The starting design is a 122-residue nanobody modelled against a largely helical face of Stage III sporulation protein D from Clostridium.

Target sequence: MSLCNKVQERIIEEANYIITTKHTIRATAKAFNISKSTIYLDVTSRLFSINKDLYYEVRQVLEFNKKWRYSRGGKACQIRKRGKSLND

Starting nanobody: QWQLVESGGGLVQAGGSLRLSCTASGFTVSTYVMGWYRQTAGNEREWVAAIYTYGPTAYADSVKGRFTISRDNAKNTVYLQMNSLKPEDTAVYYCAAGTPDIDVRSLKPPYWGQGTPVTVSS

Backbone model:
């Protein structure tokens, strides 16, 4: 997949924003004024092609946010100690 | 010759407000990730706030809800509005610029201003 430099820079900014703020895809879409589906595409398939290290860091945030939603009452405190056993 | 010049620091009582300004010359602030950092005596600099090229803003937990970063592209200037100031906000405040790939928390932006001191008295 070939993306122009401006699109790649945007995707990298989206990734760093998510990593820094721990915000969801929805909150990120609102902040950037870009659709949720575009942000999702940017930080999943497109980001993997651009920078794999950022991709995995963003994925950790997205998985943490997903686990937080399931755990009710905010008790998702030590997911790194449990590894990657999120929702099966 | 790229420069960042901070201004607006000073002495203020706890609960008060200050507005810091950072004016750039030699480059356009809207094309860089702009940030505010602060340093207390004997400590390392800490990240305070950032504004990304596309407009989104981010804040350290210690200042969320009290500080607001903004940008005026016509004046090539970035601002930090500091409300509800506390004595622990006392520091020298630095403006910094980094490329879009910067992690603002890394404390390694390539360009820094000279700093503007802020003292919050109890």
């Amino acid at each position: 997949m070939s993306l122009c430099n401006k699109v790649q820079e945007r995707i990298i900014e989206e990734a760093n924003y998510i990593i820094t703020t721990k915000h969801t895809i929805r909150a990120t879409a609102k902040a950037f004024n870009i659709s949720k589906s575009t942000i999702y595409l940017d930080v999943t398939s497109r980001l993997f092609s651009i920078n794999k290290d950022l991709y995995y860091e963003v994925r950790q945030v997205l998985e943490f946010n997903k686990k937080w939603r399931y755990s009710r009452g905010g008790k998702a405190c030590q997911i790194r100690k449990r590894g990657k056993s999120l929702n099966d | 010759q790229w420069q960042l010049v901070e201004s607006g620091g000073g002495l203020v009582q706890a609960g008060g407000s200050l507005r810091l300004s950072c004016t750039a010359s030699g480059f356009t602030v809207s094309t860089y990730v702009m940030g505010w950092y602060r340093q207390t005596a004997g400590n390392e600099r800490e990240w305070v706030a950032a504004i990304y090229t596309y407009g989104p803003t981010a804040y350290a937990d210690s200042v969320k809800g009290r500080f607001t970063i903004s940008r005026d592209n016509a004046k090539n200037t970035v601002y930090l509005q500091m409300n509800s100031l506390k004595p622990e906000d006392t520091a020298v405040y630095y403006c910094a610029a980094g490329t879009p790939d910067i992690d603002v928390r890394s404390l390694k932006p390539p360009y820094w201003g000279q700093g503007t001191p802020v003292t919050v008295s109890s």

Residues are numbered sequentially along each chain, not by an antibody scheme. The binder's CDR2 loop supplies much of the contact. Its Tyr52 rests on target Glu13 and Tyr17, its Thr53 and Tyr54 hydrogen-bond to that glutamate, and its Tyr54 and Pro56 together cover target Arg10, Tyr17, Ala31 and Phe32. In CDR3, Pro100 lies against target Glu9 and Glu13. Binder Arg105 joins framework Trp47 on target Thr20, close to the like charge of target Lys22.

All structures and binding outcomes here are computed estimates, and none has been measured. Each round makes swaps in the parent, the best binder so far.

## Round 1

Swapping Tyr52 to Phe and Asp103 to Arg gives a large predicted gain. Phe52 keeps the ring contacts with target Glu13 and Tyr17 and adds Asn16. Where Asp103 only grazes target Thr20, the long, positive Arg103 forms a salt bridge with target Glu57, a plausible source of the gain. Binder Pro100 and Arg105 also acquire hydrogen bonds, to target Asn16 and Thr20 respectively. Both swaps carry forward.

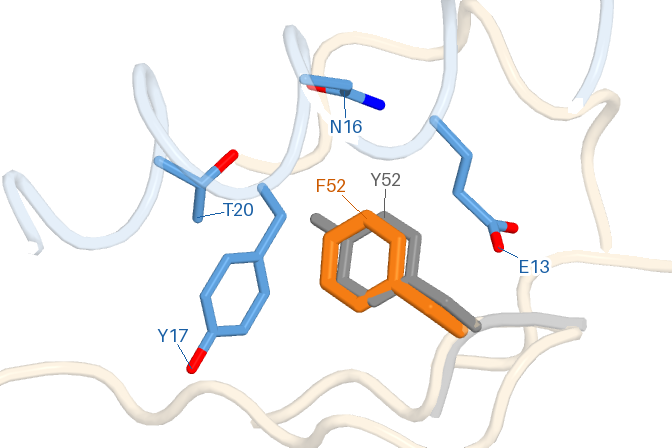
Tyr52 to Phe, with the old side chain gray, the new one orange, and target Glu13, Asn16, Tyr17 and Thr20 blue. These views use one predicted model apiece and draw its polar contacts as dashes; the discussion ignores those that don't recur across predictions.

## Round 2

With Thr53 to Ser, Pro56 to Leu and Arg103 to Tyr, the design is far inferior by the score. The swaps touch the parent's hydrogen bonding to target Glu13, its packing around target Phe32 and its salt bridge. The variant cannot be placed reliably on the target, so there are no new contacts to explain the loss. The parent stays.

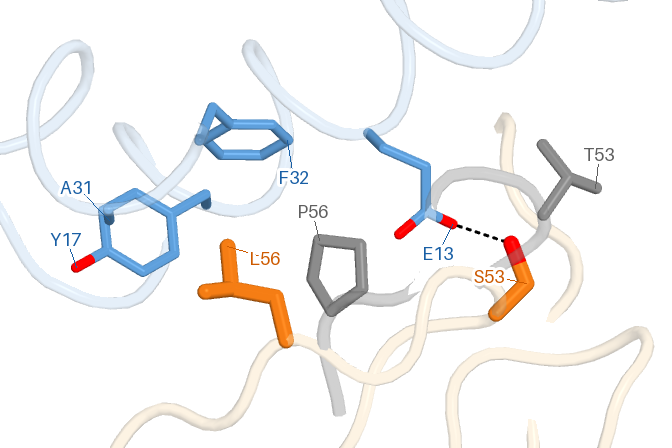
Pro56 to Leu and Thr53 to Ser, with target Glu13, Tyr17, Ala31 and Phe32.

## Round 3

Phe52 to Tyr and Thr57 to Met leave the score about level. Tyr52 gives up contact with target Asn16, and the backbones of binder Pro100 and Ile102 lose their hydrogen bonds to it. Met57, like the threonine, only brushes target Tyr17. The contacts do not show why the lost bonds cost so little, and neither swap is kept.

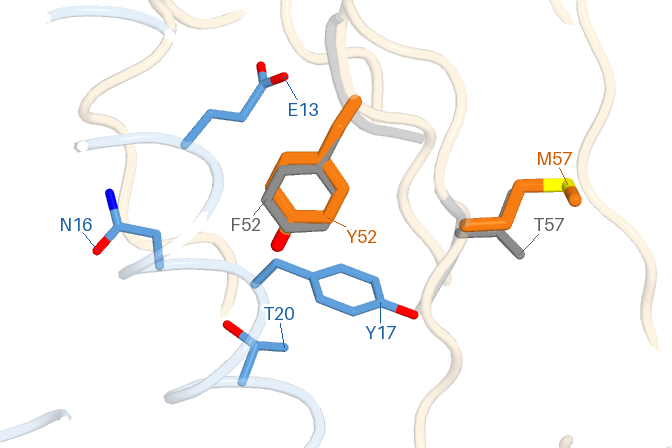
Phe52 to Tyr and Thr57 to Met, with target Glu13, Asn16, Tyr17 and Thr20.

## Round 4

Combining Phe52 to Tyr, Tyr54 to Arg and Arg103 to Ile brings no clear predicted change. The Tyr52 hydroxyl bonds to target Asn16 and Thr20, while Arg54 adds a salt bridge to target Glu13 and a bond to the target's Lys6 backbone. Ile103 trades the Glu57 salt bridge for packing against target Asn16, Ile19 and Leu54. These changes may offset one another, and the parent stands.

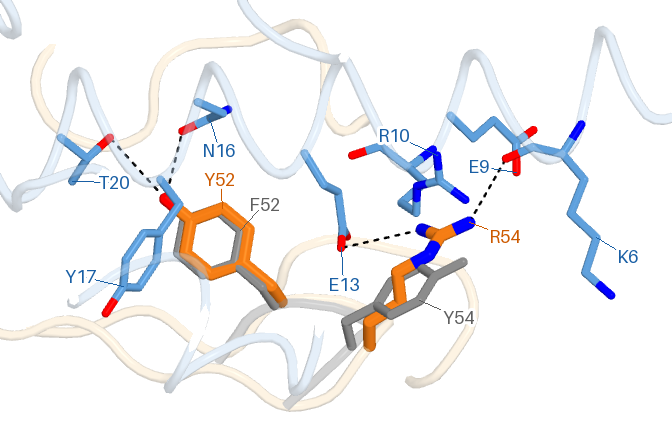
Phe52 to Tyr and Tyr54 to Arg, with target Lys6, Arg10, Glu13, Asn16, Tyr17 and Thr20.

## Round 5

Tyr54 to Arg and Arg103 to Ile, on their own, produce a predicted loss and are dropped. Here Arg54 merely repeats the tyrosine's contacts, and Ile103 meets only target Ile19. The salt bridge to target Glu57 seems to go uncompensated. Since only Tyr52 separates round 4 from this variant, its hydroxyl appears useful in this setting.

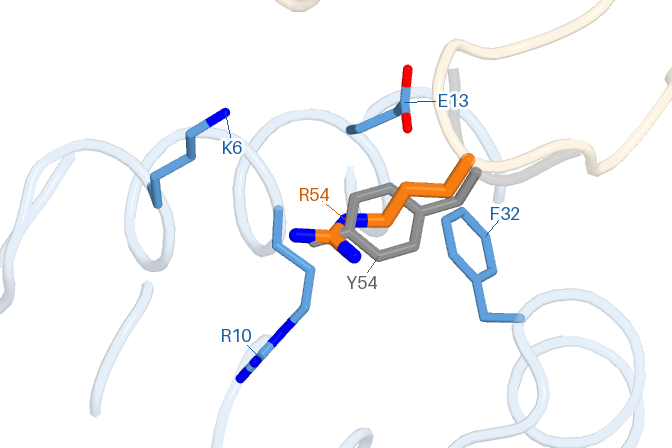
Tyr54 to Arg beside target Lys6, Arg10, Glu13 and Phe32.

## Round 6

Thr99 to Ala, Asp101 to Leu and Arg103 to Asp cause a large predicted loss. Position 99 has no lasting contact either way, and Leu101 gains packing on target Glu9 and Ile12. However, Asp103 cannot pair with the equally negative target Glu57, and hydrogen bonds to target Glu13, Asn16 and Thr20 disappear elsewhere. These losses probably outweigh the added packing, and the parent is retained.

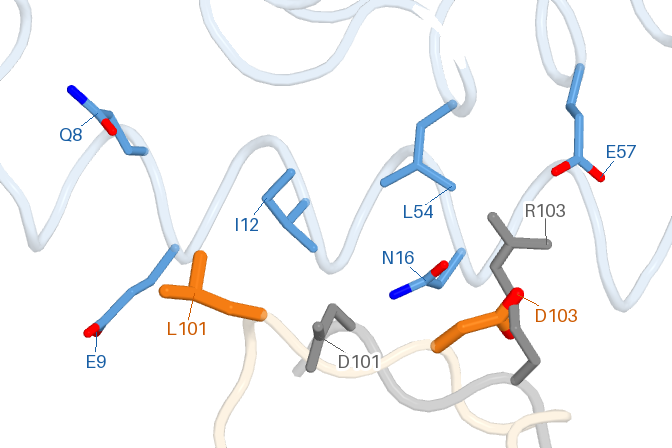
Asp101 to Leu and Arg103 to Asp, with target Glu9, Ile12, Asn16, Leu54 and Glu57.

## Round 7

The variant with Tyr54 to His and Pro56 to Asn is far inferior by the score and is set aside. His54 still meets target Arg10, Glu13 and Phe32. Asn56 keeps the proline's neighbours and even bonds to the backbone of target Ala31. The contacts therefore leave the loss unexplained, although proline's rigid, nonpolar ring may suit this loop and its aromatic partners better.

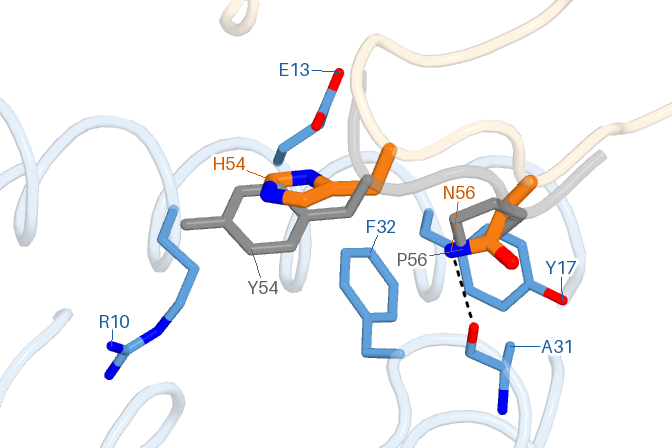
Pro56 to Asn and Tyr54 to His, with target Arg10, Glu13, Tyr17, Ala31 and Phe32.

## Round 8

Phe52 to Asn, Pro56 to Met and Pro100 to Tyr lead to a large predicted loss. In the parent, the rings at 52 and 56 share target Tyr17, and the Pro100 backbone bonds to target Asn16. No dependable binding position emerges for the variant, so lost ring packing and looser loops are only possible explanations. The parent is unchanged.

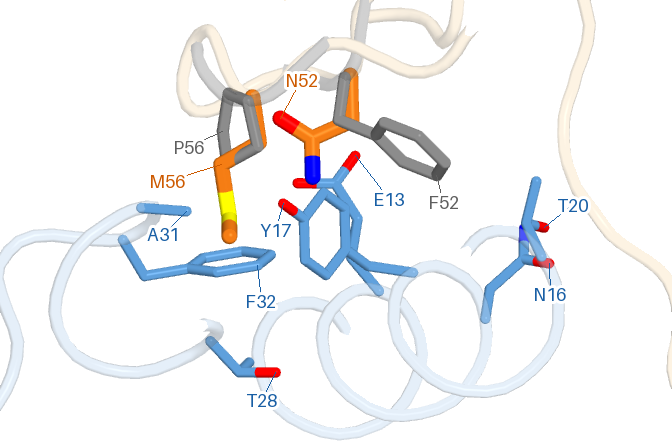
Pro56 to Met and Phe52 to Asn, overlaid on the parent's pose, with target Glu13, Asn16, Tyr17, Ala31 and Phe32.

## Round 9

Pairing Tyr54 to Arg with Pro100 to Leu makes the design superior by the score. Arg54 preserves the packing on target Arg10 and Phe32 and the backbone bond to Glu13. Leu100 retains the backbone bond to target Asn16 and reaches target Glu9. Both the extra packing and a positive charge near these glutamates could help. The pair enters the parent.

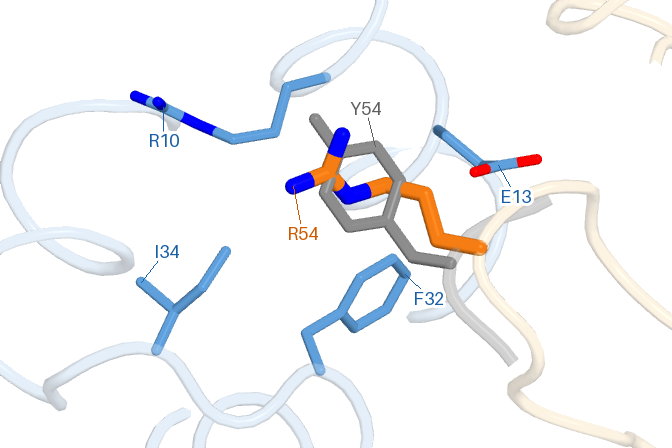
Tyr54 to Arg among target Arg10, Glu13, Phe32 and Ile34.

## Round 10

Val33 to Ile, Pro109 to Ala and Pro110 to Asp yield a predicted gain, and all three are kept. In CDR1, the larger Ile33 skims target Asn16 as well as Glu13, which the valine already brushes. Positions 109 and 110 have no consistent target contact before or after. Such small differences in contact do not account for the result.

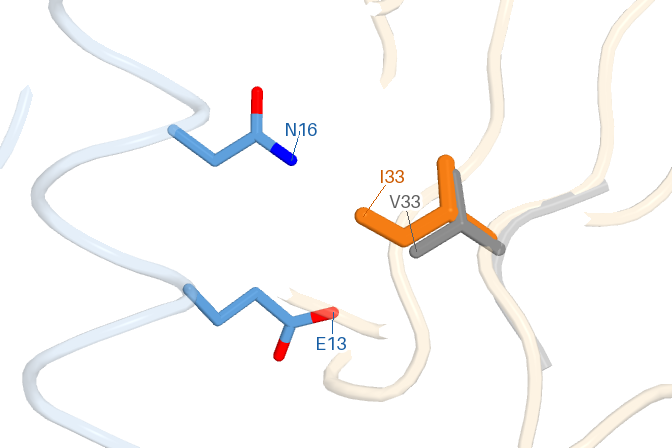
Val33 to Ile near target Glu13 and Asn16.

## Round 11

After Phe52 to Tyr, Thr53 to Val and Ile102 to Tyr, the score is essentially unchanged. Tyr52 exchanges packing on target Asn16 for a hydrogen bond to Thr20, perhaps offsetting the side-chain bond to target Glu13 that Val53 cannot make. Position 102 bonds to target Asn16 through its backbone, which may be why it accepts another side chain. The parent remains.

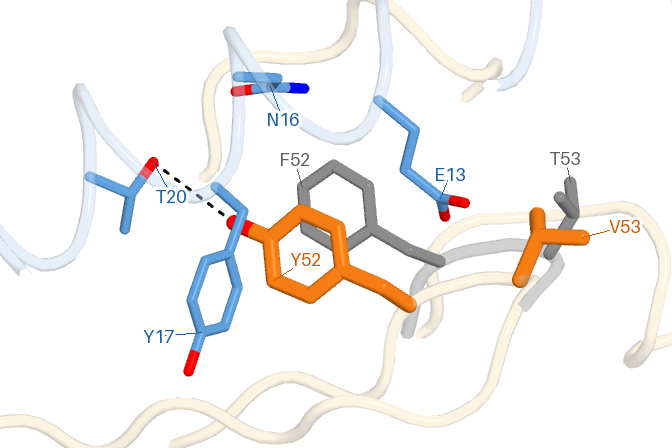
Phe52 to Tyr and Thr53 to Val, with target Glu13, Asn16, Tyr17 and Thr20.

## Round 12

Gly98 to Thr, Thr99 to Ser and Asp101 to Ile prove superior by the score and define the new parent. Thr98 makes no regular contact, and Ser99 just reaches target Asn16. Ile101 replaces the aspartate's glancing contacts with packing against target Leu54. A nonpolar side chain plausibly suits that leucine better, though the three effects cannot be separated.

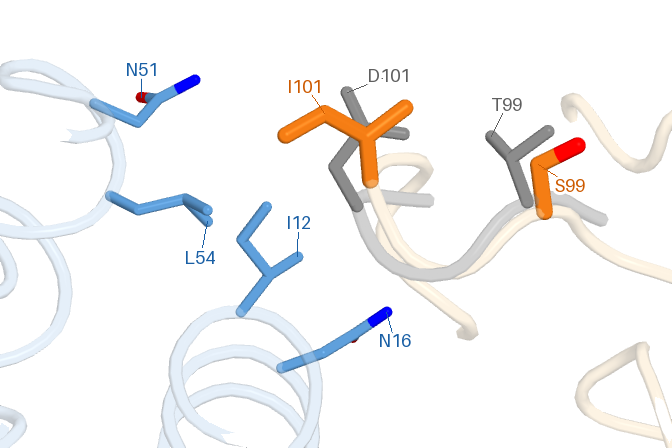
Asp101 to Ile and Thr99 to Ser, with target Ile12, Asn16, Asn51 and Leu54.

## Round 13

Leu100 to Gly with Arg103 to Tyr brings a large predicted loss. Gly100 loses the packing on target Glu9 and Glu13, along with the backbone bond to Asn16. Tyr103 leaves target Leu54 and Glu57 for Ile19 and Thr20. Its new bond to the target's Ile19 backbone apparently cannot make up for the missing packing and charge pair, and both swaps are discarded.

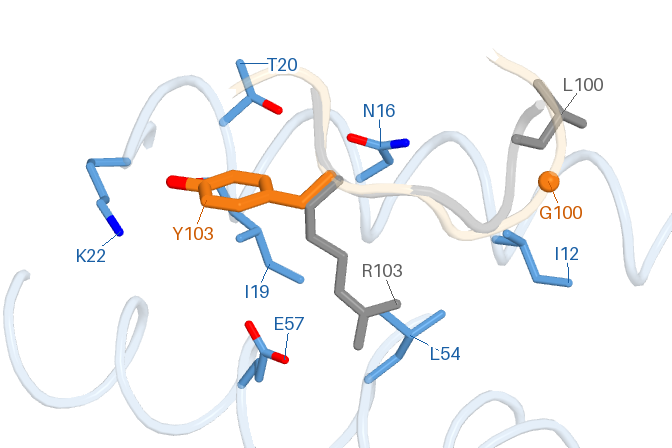
Arg103 to Tyr and Leu100 to Gly, with target Ile12, Asn16, Ile19, Thr20, Leu54 and Glu57.

## Round 14

Changing Arg103 to Tyr and Arg105 to Ile leaves the design far inferior by the score. Tyr103 lies against target Ile19, Leu54 and Glu57 but has no charge for a salt bridge. Ile105 loses the arginine's bond to the backbone of target Thr20 and scarcely reaches that residue. Packing seems a poor substitute for these two polar links together, and the parent holds.

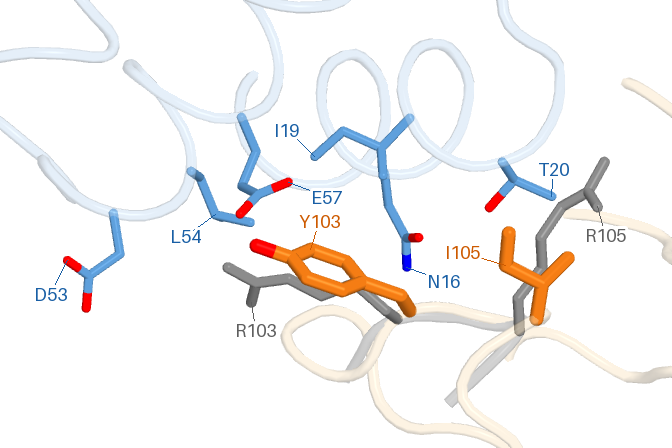
Arg103 to Tyr and Arg105 to Ile, with target Ile19, Thr20, Leu54 and Glu57.

## Round 15

Leu100 to Ser, Ile102 to Gly and Arg103 to Asp give a predicted loss and are not kept. Ser100 only grazes the target glutamates that the leucine covers, and Asp103 loses target Leu54 and Glu57. Gly102 still bonds to target Asn16 through its backbone. Shorter reach and reversed charge are likely contributors.

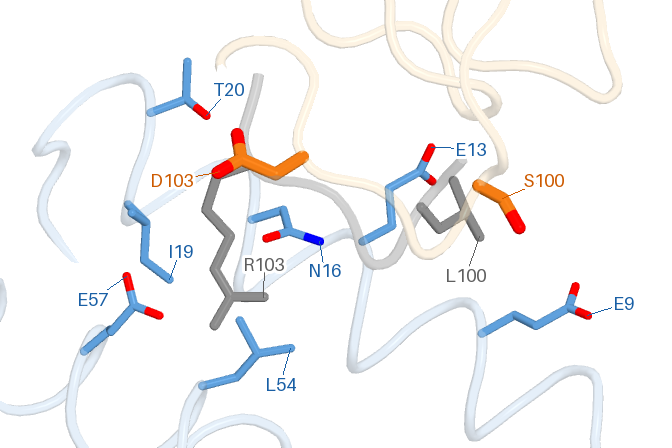
Leu100 to Ser and Arg103 to Asp, with target Glu9, Glu13, Asn16, Thr20, Leu54 and Glu57.

## Round 16

Phe52 to Tyr plus Arg103 to Ser is inferior by the score. Tyr52 adds hydrogen bonds to target Asn16 and Thr20, as in round 4. Unlike that round's isoleucine, however, the small Ser103 offers almost no packing in place of the salt bridge, which may explain the different outcome. Binder Ile101 also slips off target Leu54. The parent stays.

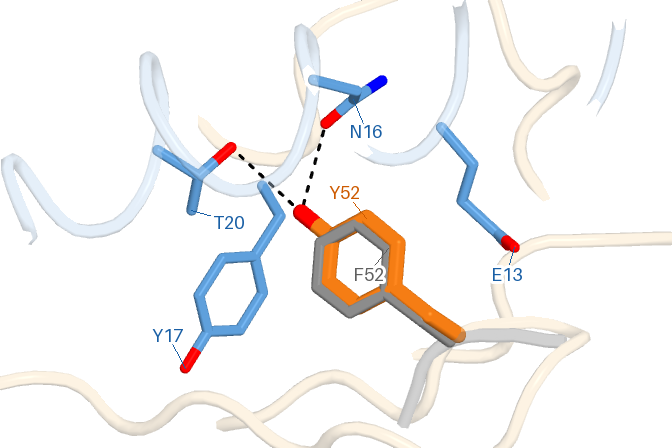
Phe52 to Tyr against target Glu13, Asn16, Tyr17 and Thr20.

## Round 17

For Ile33 to Asp and Arg54 to Lys, the predicted loss is large. Asp33 turns a light nonpolar contact into a likely repulsion with target Glu13. In the current parent, Arg54 forms a salt bridge with that glutamate and bonds to the backbone of target Lys6. Lys54 only lies against target Glu13 and Phe32, suggesting that charge alone may not replace arginine's branched, hydrogen-bonding tip. Neither swap survives.

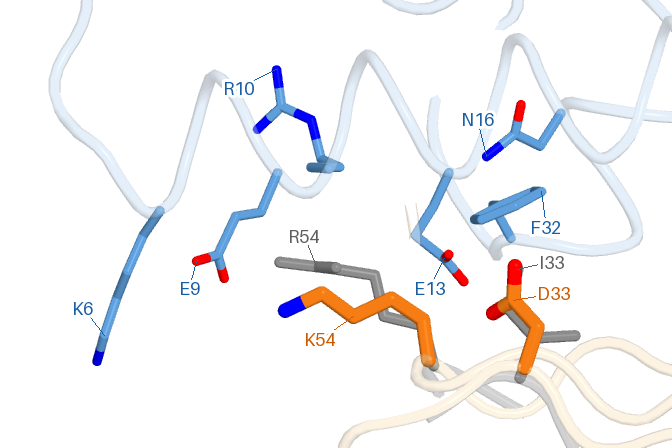
Arg54 to Lys and Ile33 to Asp, with target Lys6, Arg10, Glu13, Asn16 and Phe32.

## Round 18

Thr53 to Ser and Arg103 to Asp make a variant far inferior by the score. Ser53 keeps the backbone bond to target Glu13 but loses the threonine's side-chain bond and packing. Asp103 puts a negative charge beside target Glu57, probably turning attraction into repulsion, and binder Arg105 again approaches the positive target Lys22. The parent is retained.

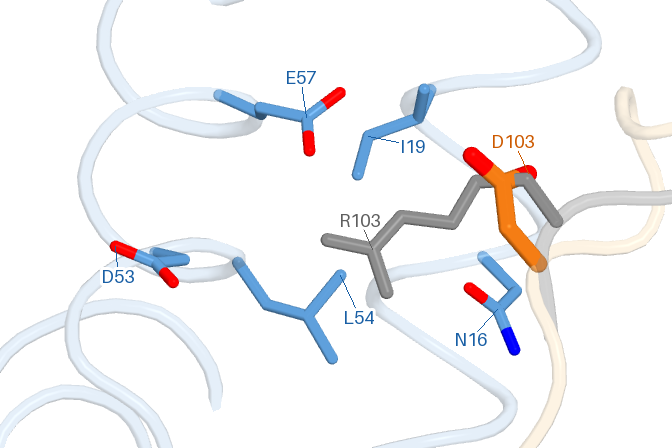
Arg103 to Asp, with target Asn16, Ile19, Asp53, Leu54 and Glu57.

## Round 19

Pro56 to Lys and Arg105 to Ser result in a large predicted loss and are dropped. Lys56 keeps target Ala31 but loses the aromatic Tyr17 and Phe32, while Ser105 no longer holds target Thr20. The binder shifts, and its Arg54 loses several contacts, as might follow from loosening two separate anchors at once.

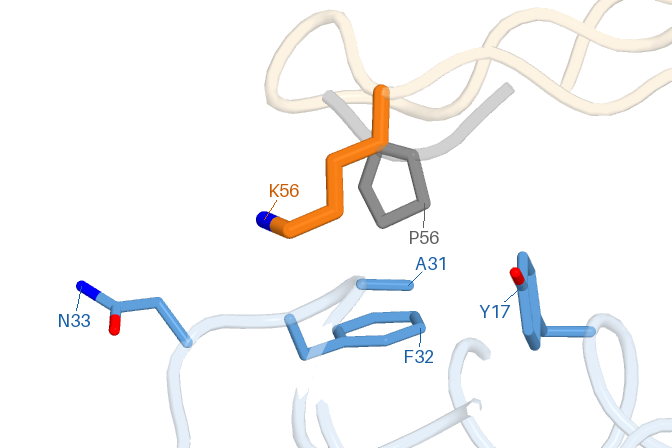
Pro56 to Lys, with target Tyr17, Ala31, Phe32 and Asn33.

## The resulting design

The best design is the parent formed in round 12, far superior to the start by the score and with a confidently predicted interface. It carries Ile33, Phe52, Arg54, Thr98, Ser99, Leu100, Ile101, Arg103, Ala109 and Asp110.

Final nanobody: QWQLVESGGGLVQAGGSLRLSCTASGFTVSTYIMGWYRQTAGNEREWVAAIFTRGPTAYADSVKGRFTISRDNAKNTVYLQMNSLKPEDTAVYYCAATSLIIRVRSLKADYWGQGTPVTVSS

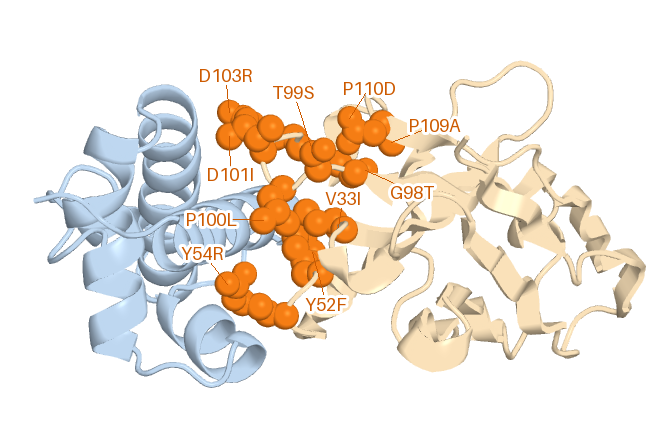
The whole final complex, with the target pale blue, the binder pale orange and the side chains that differ from the start as orange spheres.

## What this target wants

Because the swaps come in groups, preferences at single positions are inferences. The predictions favor a CDR2 that surrounds target Glu13 and covers the neighbouring Tyr17, Ala31 and Phe32. On the binder, that means an aromatic ring at 52, either Phe or Tyr, with Thr at 53, Arg at 54 and Pro at 56. Valine at 53 is tolerated in one combination.

In CDR3, they favor nonpolar bulk at 100 and 101, with Leu against target Glu9 and Glu13 and Ile against target Leu54. They also favor Arg at 103 to pair with target Glu57, and Arg at 105 to bond to target Thr20, where binder Trp47 and Val104 also rest. Position 102 reaches target Asn16 through its backbone and appears less demanding.

The predictions disfavor acidic side chains at binder 33 and 103, which face target glutamates, and small residues at 100. Every combination that replaces binder Pro56 or Arg105 is a large predicted loss. Giving up Arg103 breaks even only once, with Ile in its place and added polar contacts from binder Tyr52 and Arg54.